The target is ketosteroid isomerase from Pseudomonas.

Target sequence: MNGQANFEFAQDFLQKLGSGDAEALALLFAENANWEIAGDVGALPWLGKQQGKEAIVNFVRDTATLLTSESFTVQDILANEHRAMILGALASRVNATGKLIETSFVLVLEISNGLISSFKMLEDTFAVSQAARG

Starting binder sequence: MKKLKVRNISDVSPEEVEEFFEELLKKHFGEGSKFYIEDGNIEVFVEDKEEFIEALEEMQKEYKKPMFFIVREVEQ

Here is the predicted structure of the unmutated complex.
């Protein structure tokens, strides 16, 4: 059950992300997983490319410190034997600037041997940069 | 009418989720709108999914604690 299993994996991932359980999230990643949230690298600490499961732990901790989440809604999940894609929208206020990030997003989870081998987040990078830099 | 299944993914009690949805429906949808809890999911019957999501997101910004959701449209 590759497509259905990956769909269920994505739901489990979202539950752990929503609860903010960094350690539980890290267990879903391969030791050397690839990570990328493209954009204005340097504006926020998680932007750019990283490697290793530590990236998700840092992401959860840094977002809890630097952003105030105002909304997060997943609108669709699609999966096949290789990956899951999570479509949604969020609003998060940048604590340092007081400005709101509003964006649609897609999370792309490449899944191999029951673990995330590559994580990517696609979003409105202009909106993120404008809010982060003030 | 569209049937939506809504799942809360934040760390909140079932009572808080129910309170949230009662406020949402009262504030953004008049009488006749209903939700039901079934198998850990909330079911909502709405005319327009996009309108519901907009109201949901507006309520999330106003509610006293963070509430995060997965919204799925399902066959009736």
């Amino acid at each position: 059950m590759n497509g259905q299993a990956n769909f269920e994996f994505a739901q489990d991932f979202l539950q752990k992300l929503g609860s903010g359980d960094a350690e539980a999230l890290a267990l879903l990643f391969a030791e050397n997983a690839n990570w990328e949230i493209a954009g204005d690298v340097g504006a926020l600490p998680w932007l750019g490319k990283q490697q290793g499961k530590e990236a998700i732990v840092n992401f959860v901790r840094d977002t809890a410190t630097l952003l105030t989440s105002e909304s997060f809604t997943v609108q669709d999940i699609l999966a096949n034997e290789h990956r899951a894609m999570i479509l949604g929208a969020l609003a998060s206020r940048v604590n340092a600037t007081g400005k709101l990030i509003e964006t649609s997003f897609v999370l792309v989870l490449e899944i191999s041997n029951g673990l995330i081998s590559s994580f990517k987040m696609l979003e409105d990078t202009f909106a993120v940069s404008q809010a982060a830099r003030g | 009418m569209k049937k939506l299944k809504v799942r809360n993914i934040s760390d909140v009690s079932p009572e808080e989720v129910e309170e949230f949805f009662e406020e949402l429906l009262k504030k953004h949808f008049g009488e006749g709108s209903k939700f039901y809890i079934e198998d850990g999911n909330i079911e909502v019957f709405v005319e327009d999914k996009e309108e519901f999501i907009e109201a949901l997101e507006e309520m999330q910004k106003e509610y006293k604690k963070p509430m995060f959701f997965i919204v799925r449209e399902v066959e009736q």

Nothing here is measured in a lab: every structure and every effect is a computed prediction.

The binder bearing Q60K is predicted to engage the target far less tightly than the parent, meaning the best design so far, here the starting binder. Q60, on the binder's second helix, rests against target S71 and hydrogen bonds to target T73 and the backbone of F72. With lysine, no reliable binding pose emerges. A glutamine amide can both donate and accept hydrogen bonds, so the longer, donor-only lysine is probably a poor match. The parent stays.

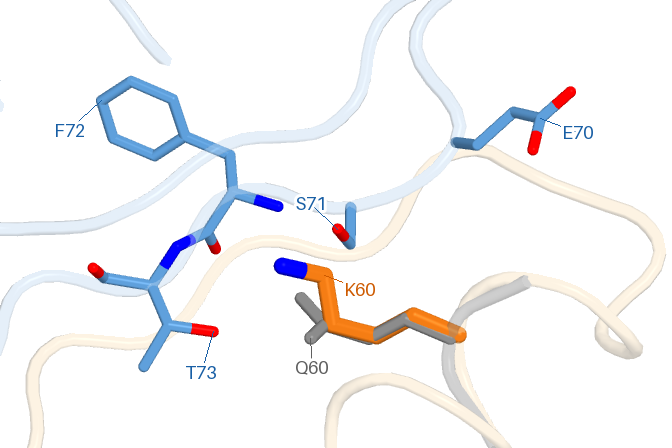
Q60K laid onto the parent's pose, with the old side chain gray, the new one orange, and target E70, S71, F72 and T73 blue. These views use one predicted model apiece and draw its polar contacts as dashes; the text counts only contacts that most of the models share.

Carrying R7N, the binder forms a modelled interaction that is weaker than the parent's. R7, on the binder's first strand, hydrogen bonds to Q15 on a target helix, whereas asparagine makes no lasting contact, perhaps for lack of reach. Elsewhere, binder E57 settles against target S71 and binder I9 leaves target G18, so the missing bond may not be the whole cause. Arginine is kept.

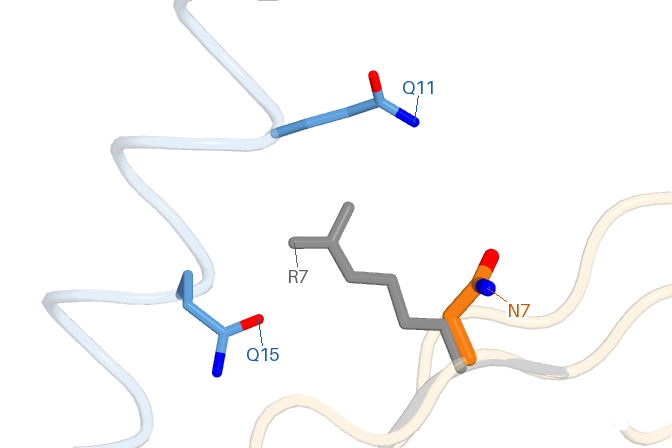
R7N beside target Q11 and Q15.

The predicted affinity of the R7F, N8D and I9M mutant, set against the parent, comes out far behind. In the parent, R7 bonds to target Q15, N8 only grazes it, and the loop residue I9 nestles among target L14, Q15, G18 and F72. The mutant cannot be placed on the target with confidence, and its substitutions cannot be judged separately.

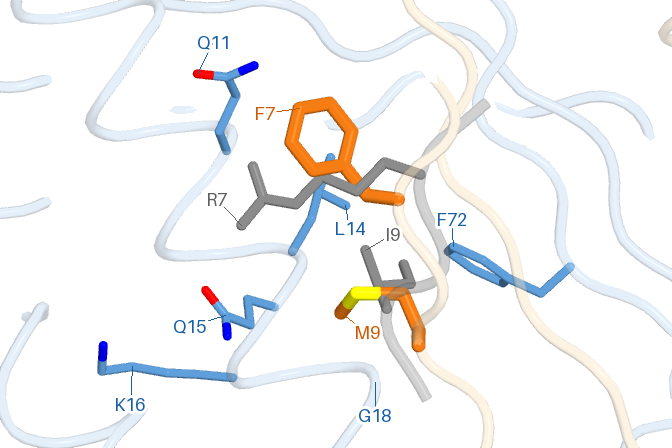
I9M and R7F with target Q11, L14, Q15, K16, G18 and F72.

The thing to know about V71W is that it greatly weakens the computed interaction. V71, on the binder's fourth strand, pairs backbone to backbone with target V74. The mutant adopts a different pose, in which the tryptophan instead lies against target Q15 and forms a backbone hydrogen bond with it. Valine is compact and favors strands, and a large indole ring may not fit the original pairing. Even a backbone contact can depend on the side chain attached.

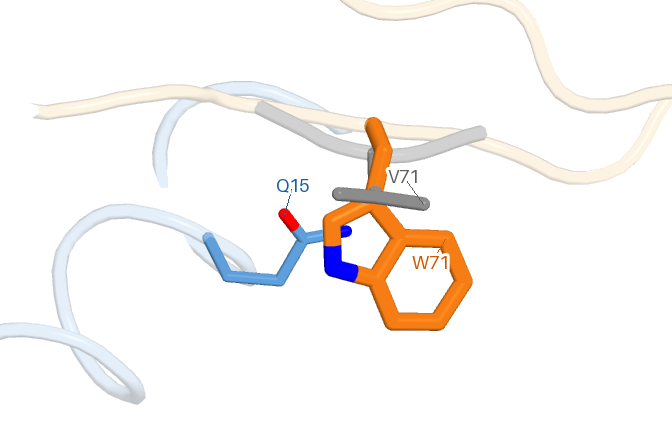
V71W near target Q15, with the old binder laid onto the new pose.

E57N appears to have essentially no effect on predicted binding. E57, on the binder's second helix, only brushes target S71, T73, Q75 and A89. Asparagine leans on S71 and hydrogen bonds to T73, yet brings no clear gain, possibly because a polar contact merely replaces bonds to water. The parent keeps glutamate.

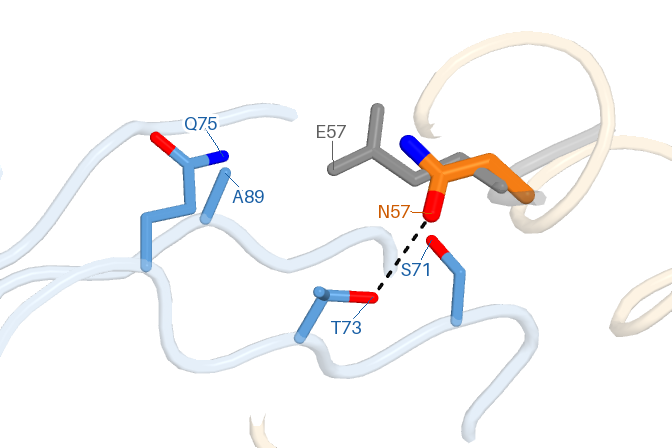
E57N among target S71, T73, Q75 and A89.

The binder bearing I9Q is expected to engage the target much less tightly than the parent does. Isoleucine fits against target L14, Q15, G18 and F72, while the glutamine mutant has no dependable pose. The leucine and phenylalanine make this patch largely nonpolar, so an amide buried there would probably give up its water for too little in return.

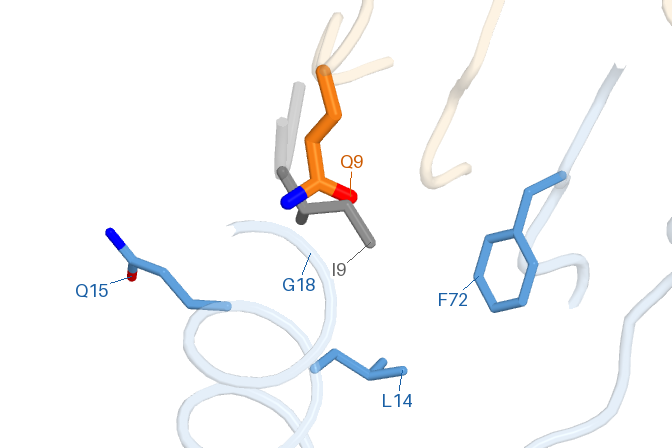
I9Q with target L14, Q15, G18 and F72.

Carrying K61Y, the binder forms an interaction predicted to be far weaker than the parent's. K61, on the binder's second helix, lies against target E70, shares a backbone hydrogen bond with it, and forms a salt bridge with target E102. Tyrosine touches target E70 and A91 and hydrogen bonds to E102, but the salt bridge and backbone bond are gone. A rigid, neutral ring seems a poor substitute for a flexible cation beside these acidic residues.

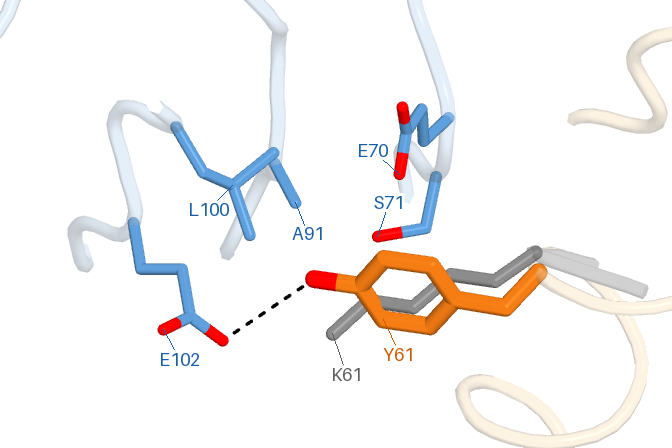
K61Y with target E70, S71, A91, L100 and E102.

The computed affinity of the I9L, K61H and F68L mutant falls far behind that of the parent. The substitutions alter the binder's isoleucine beside target L14, its salt bridge to target E102, and a loop phenylalanine that touches target G18, S69 and F72. No trustworthy pose results. Histidine is shorter than lysine and mostly uncharged, which could matter, but either leucine might also contribute.

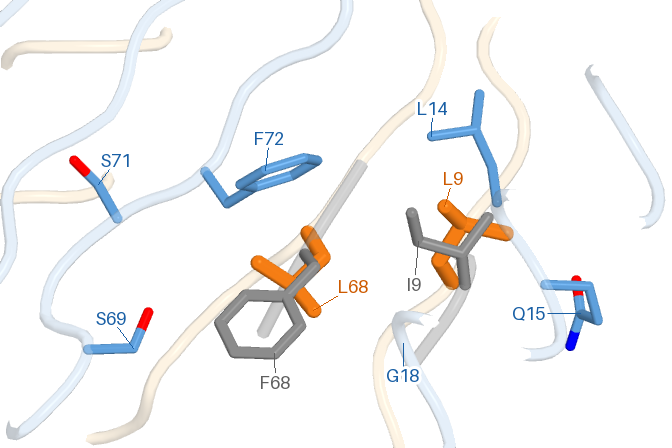
I9L and F68L with target L14, Q15, G18, S69, S71 and F72.

The thing to know about F68M is that it strengthens the predicted interaction. In the loop before the binder's fourth strand, phenylalanine touches target G18, S69 and F72, whereas methionine keeps only F72. The contacts alone do not explain the gain, though a slimmer, flexible side chain may settle more easily against that aromatic ring. This mutant becomes the parent.

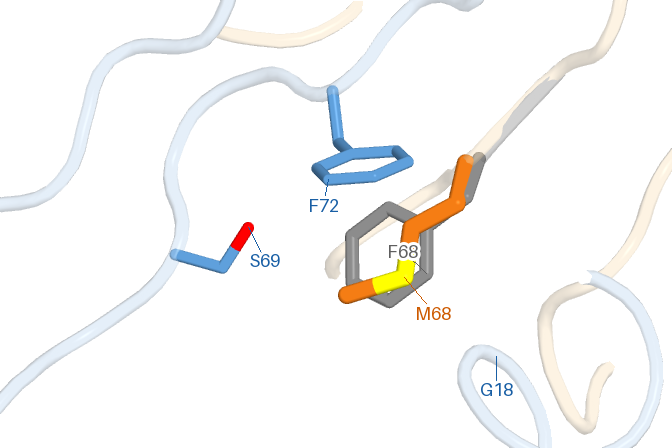
F68M beside target G18, S69 and F72.

K61E appears to impair modelled binding. Glutamate still rests on target E70, but it loses lysine's backbone hydrogen bond there and replaces the salt bridge to target E102 with a close approach of negative charges. Repulsion probably contributes, although neutral tyrosine also fares badly, which suggests that losing lysine's own contacts is the shared problem. Lysine stays.

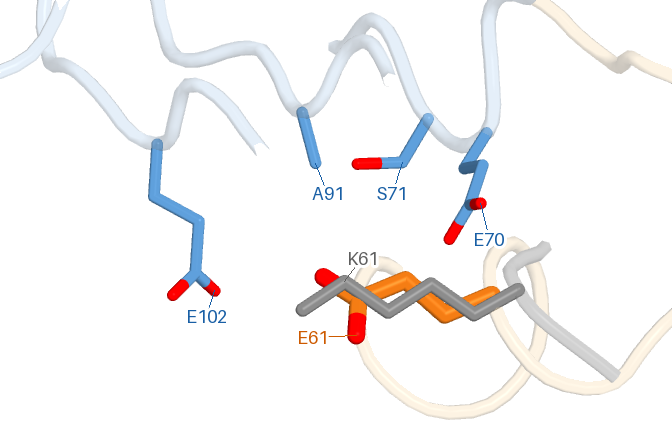
K61E with target E70, S71, A91 and E102.

The binder bearing R7A, I9R and M67F is predicted to hold the target far less tightly than the parent does. Alanine loses the hydrogen bond that R7 makes in this parent to the backbone of target Q11. Arginine at binder position 9 retains target Q15 but gives up L14 and G18, and position 67 only skims target F72 either way. Binder E57 gains a hydrogen bond to target Q75, while binder K64 approaches the like charge of target R93. Lost nonpolar packing is a plausible cause, in line with I9Q, but is not isolated here.

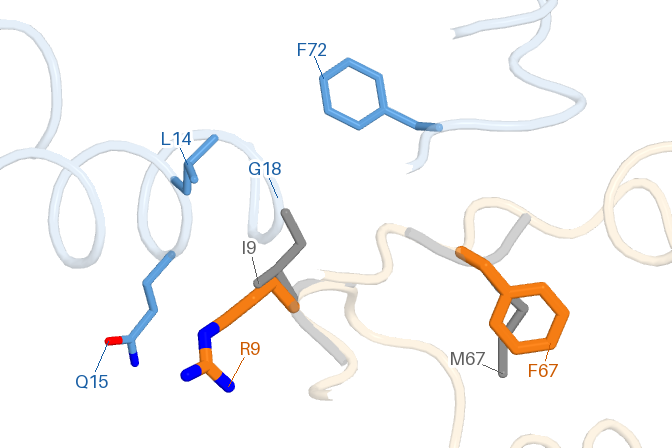
I9R and M67F with target L14, Q15, G18 and F72.

Carrying N8K, D11P and P66I, the binder forms a much weaker computed interaction than the parent. Binder positions 8 and 66 remain at the fringe, near target Q15 and S69 respectively. D11 hardly reaches target G18, and its proline replacement rests on target S19. Binder R72 also gains contact with target F7, while binder I9 loses G18. These modest shifts do not explain so large a drop. Adding one proline and removing another may change the shapes the loops prefer.

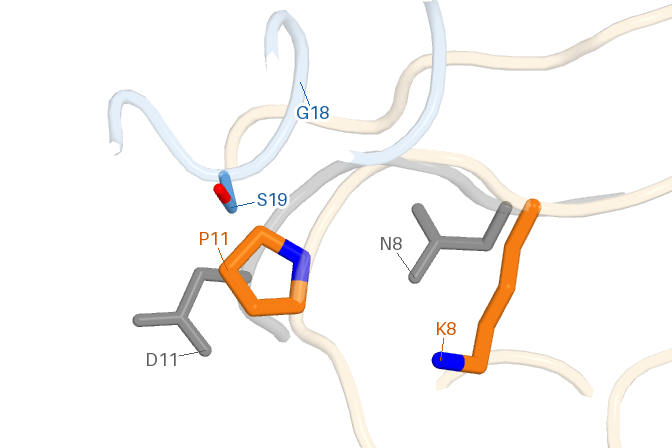
D11P and N8K with target G18 and S19.

Set against the parent, the predicted affinity of the D11N, Q60T and M68F mutant comes out far behind. Binder D11 is peripheral, but Q60 bonds to target F72 and T73, and M68 lies against F72. The mutant has no convincing pose. It reverses the favorable methionine substitution, and threonine may be too short to stand in for glutamine, though the share of each is unknown.

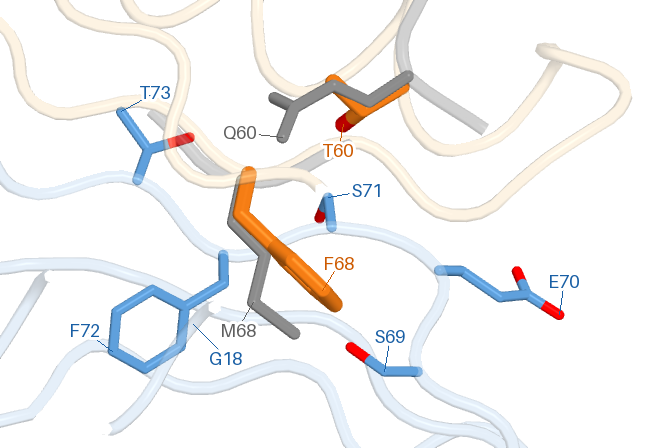
Q60T and M68F with target G18, S69, E70, S71, F72 and T73.

The thing to know about F69M is that it weakens the modelled interaction. With either residue, this position on the binder's fourth strand makes backbone hydrogen bonds to target F72 and V74, so the contacts offer no explanation. The phenylalanine ring may help brace the strand within the binder's own fold. It is retained.

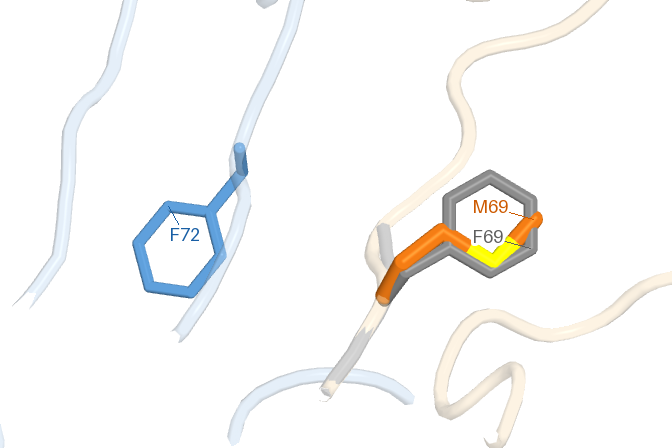
F69M beside target F72.

Together, R7Q, E57I and Q60E appear to impair predicted binding. Binder position 7 switches its hydrogen bond from the backbone of target Q11 to Q15, isoleucine loses the packing of E57 against target T73, and binder I9 slips off target G18. Glutamate at position 60 preserves glutamine's contacts with target S71, F72 and T73, probably because their shapes are so alike. Its charge could still carry a cost, which this mutant cannot separate from the other changes.

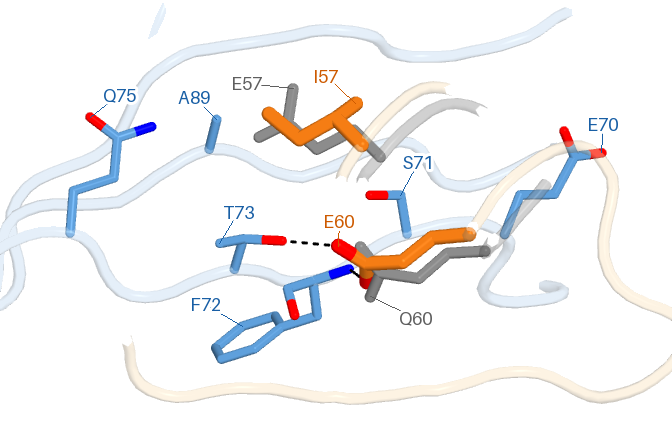
Q60E and E57I with target E70, S71, F72, T73, Q75 and A89.

The binder bearing D11K, I42A and M67V is predicted to engage the target more tightly than the parent does. Where binder D11 scarcely meets target G18, the longer lysine lies against target S19. Position 42, on the binder's third strand, has no lasting target contact before or after, and position 67 stays marginal to target F72. The hydrogen bond to target T73 passes from binder Q60 to E57. The new S19 contact may help, as may adjustments within the binder, but no substitution can take sole credit. All three carry forward into the new parent.

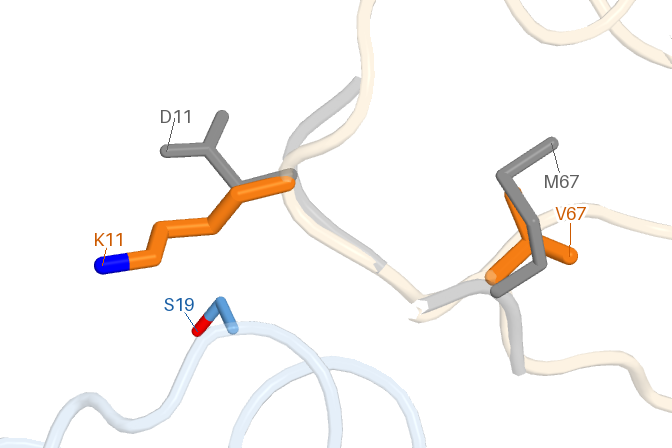
D11K and M67V with target S19.

Carrying E75P, the binder forms a computed interaction that roughly matches the parent's. This loop position near the binder's C terminus makes no persistent contact with the target as either residue, which probably explains why even proline is tolerated. The substitution is not adopted.

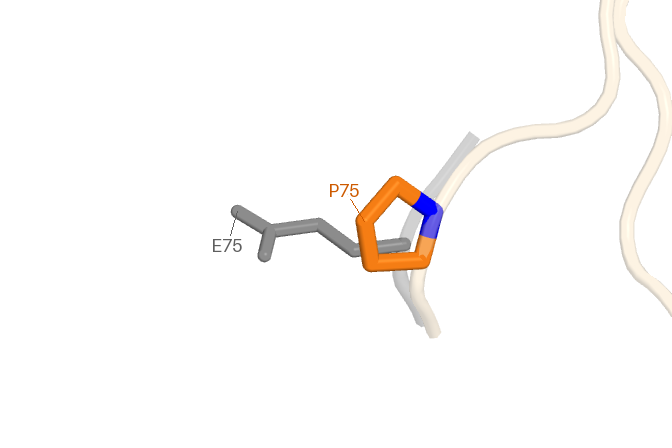
E75P, with no target residue close enough to be drawn.

The expected affinity of the R72Q mutant, set against the parent, comes out about even. R72, on the binder's fourth strand, only grazes target F7, and glutamine similarly grazes F7 and Q11. Binder R7 loses its hydrogen bond to target Q15 without evident cost, suggesting that this particular bond is dispensable here. The parent is unchanged.

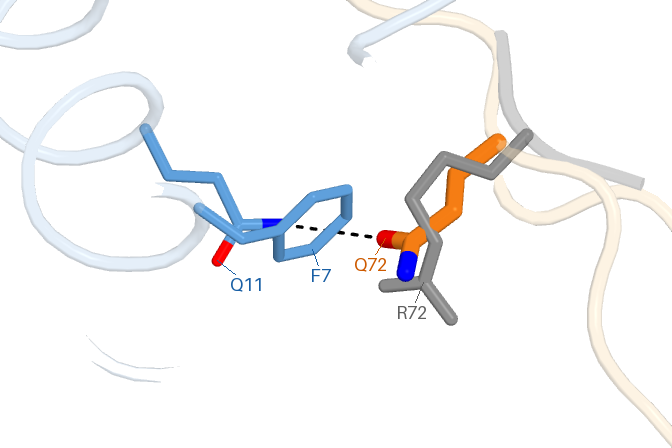
R72Q near target F7 and Q11.

The thing to know about I70G is that it sharply weakens the predicted interaction. I70 projects from the binder's fourth strand onto target L14 and V74. Glycine hardly reaches V74, and binder I9 also loses its hold on target L14 and Q15. The two isoleucines seem to work as a hydrophobic cluster, and glycine's flexibility may loosen the strand as well. Isoleucine stays.

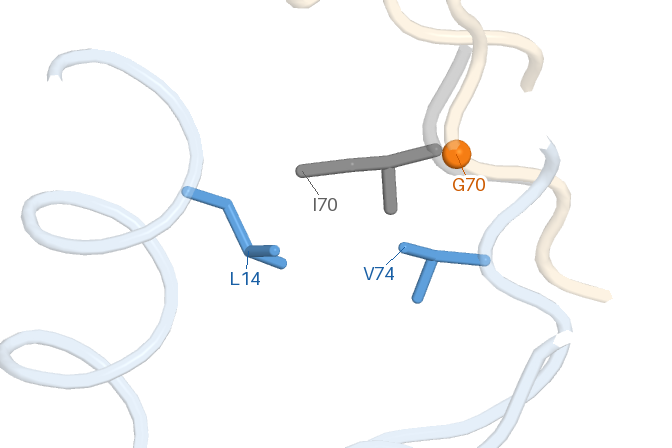
I70G with target L14 and V74.

The best design overall carries D11K, I42A, M67V and F68M. Its interface is modelled with confidence, and it is predicted to bind far better than the starting binder.

Final binder sequence: MKKLKVRNISKVSPEEVEEFFEELLKKHFGEGSKFYIEDGNAEVFVEDKEEFIEALEEMQKEYKKPVMFIVREVEQ

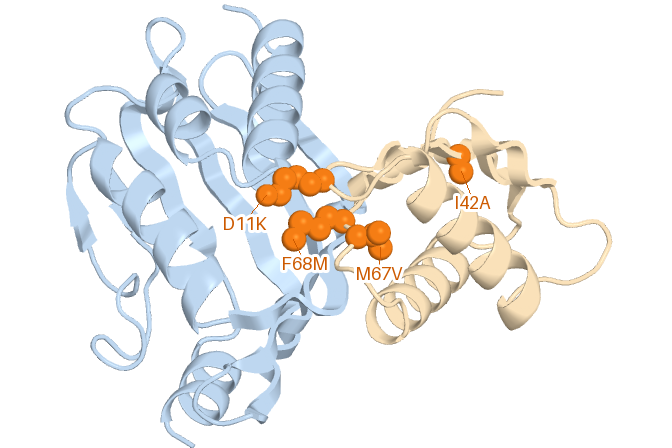
The whole final complex, with the target pale blue, the binder pale orange, and side chains that differ from the start as orange spheres.

Against this target, the predictions favor a binder strand that pairs, through the backbones of F69 and V71, with target F72 and V74. Phenylalanine is preferred to methionine at binder position 69, and compact valine to tryptophan at 71. Beside that pairing, they favor branched hydrophobic side chains at binder positions 9 and 70, covering the patch formed by target L14, F72 and V74, and flexible methionine over phenylalanine at binder position 68.

On the binder's second helix, the predictions favor polar matching: glutamine at 60 to reach the backbone of target F72, and lysine at 61 to meet target E70 and E102. Binder K49, I53 and E57 extend the final interface to target Q75 and T73, although the first two are untested. Along the target helix, arginine is preferred to asparagine at binder position 7, while lysine at 11, against target S19, is supported only in company with A42 and V67. Binder positions 57, 72 and 75 each tolerate the single substitution tried.

The predictions argue against making binder position 9 polar, stripping the side chain from 70, crowding 71 with a large ring, placing lysine at 60, or giving up the lysine at 61 that faces the target's acidic residues.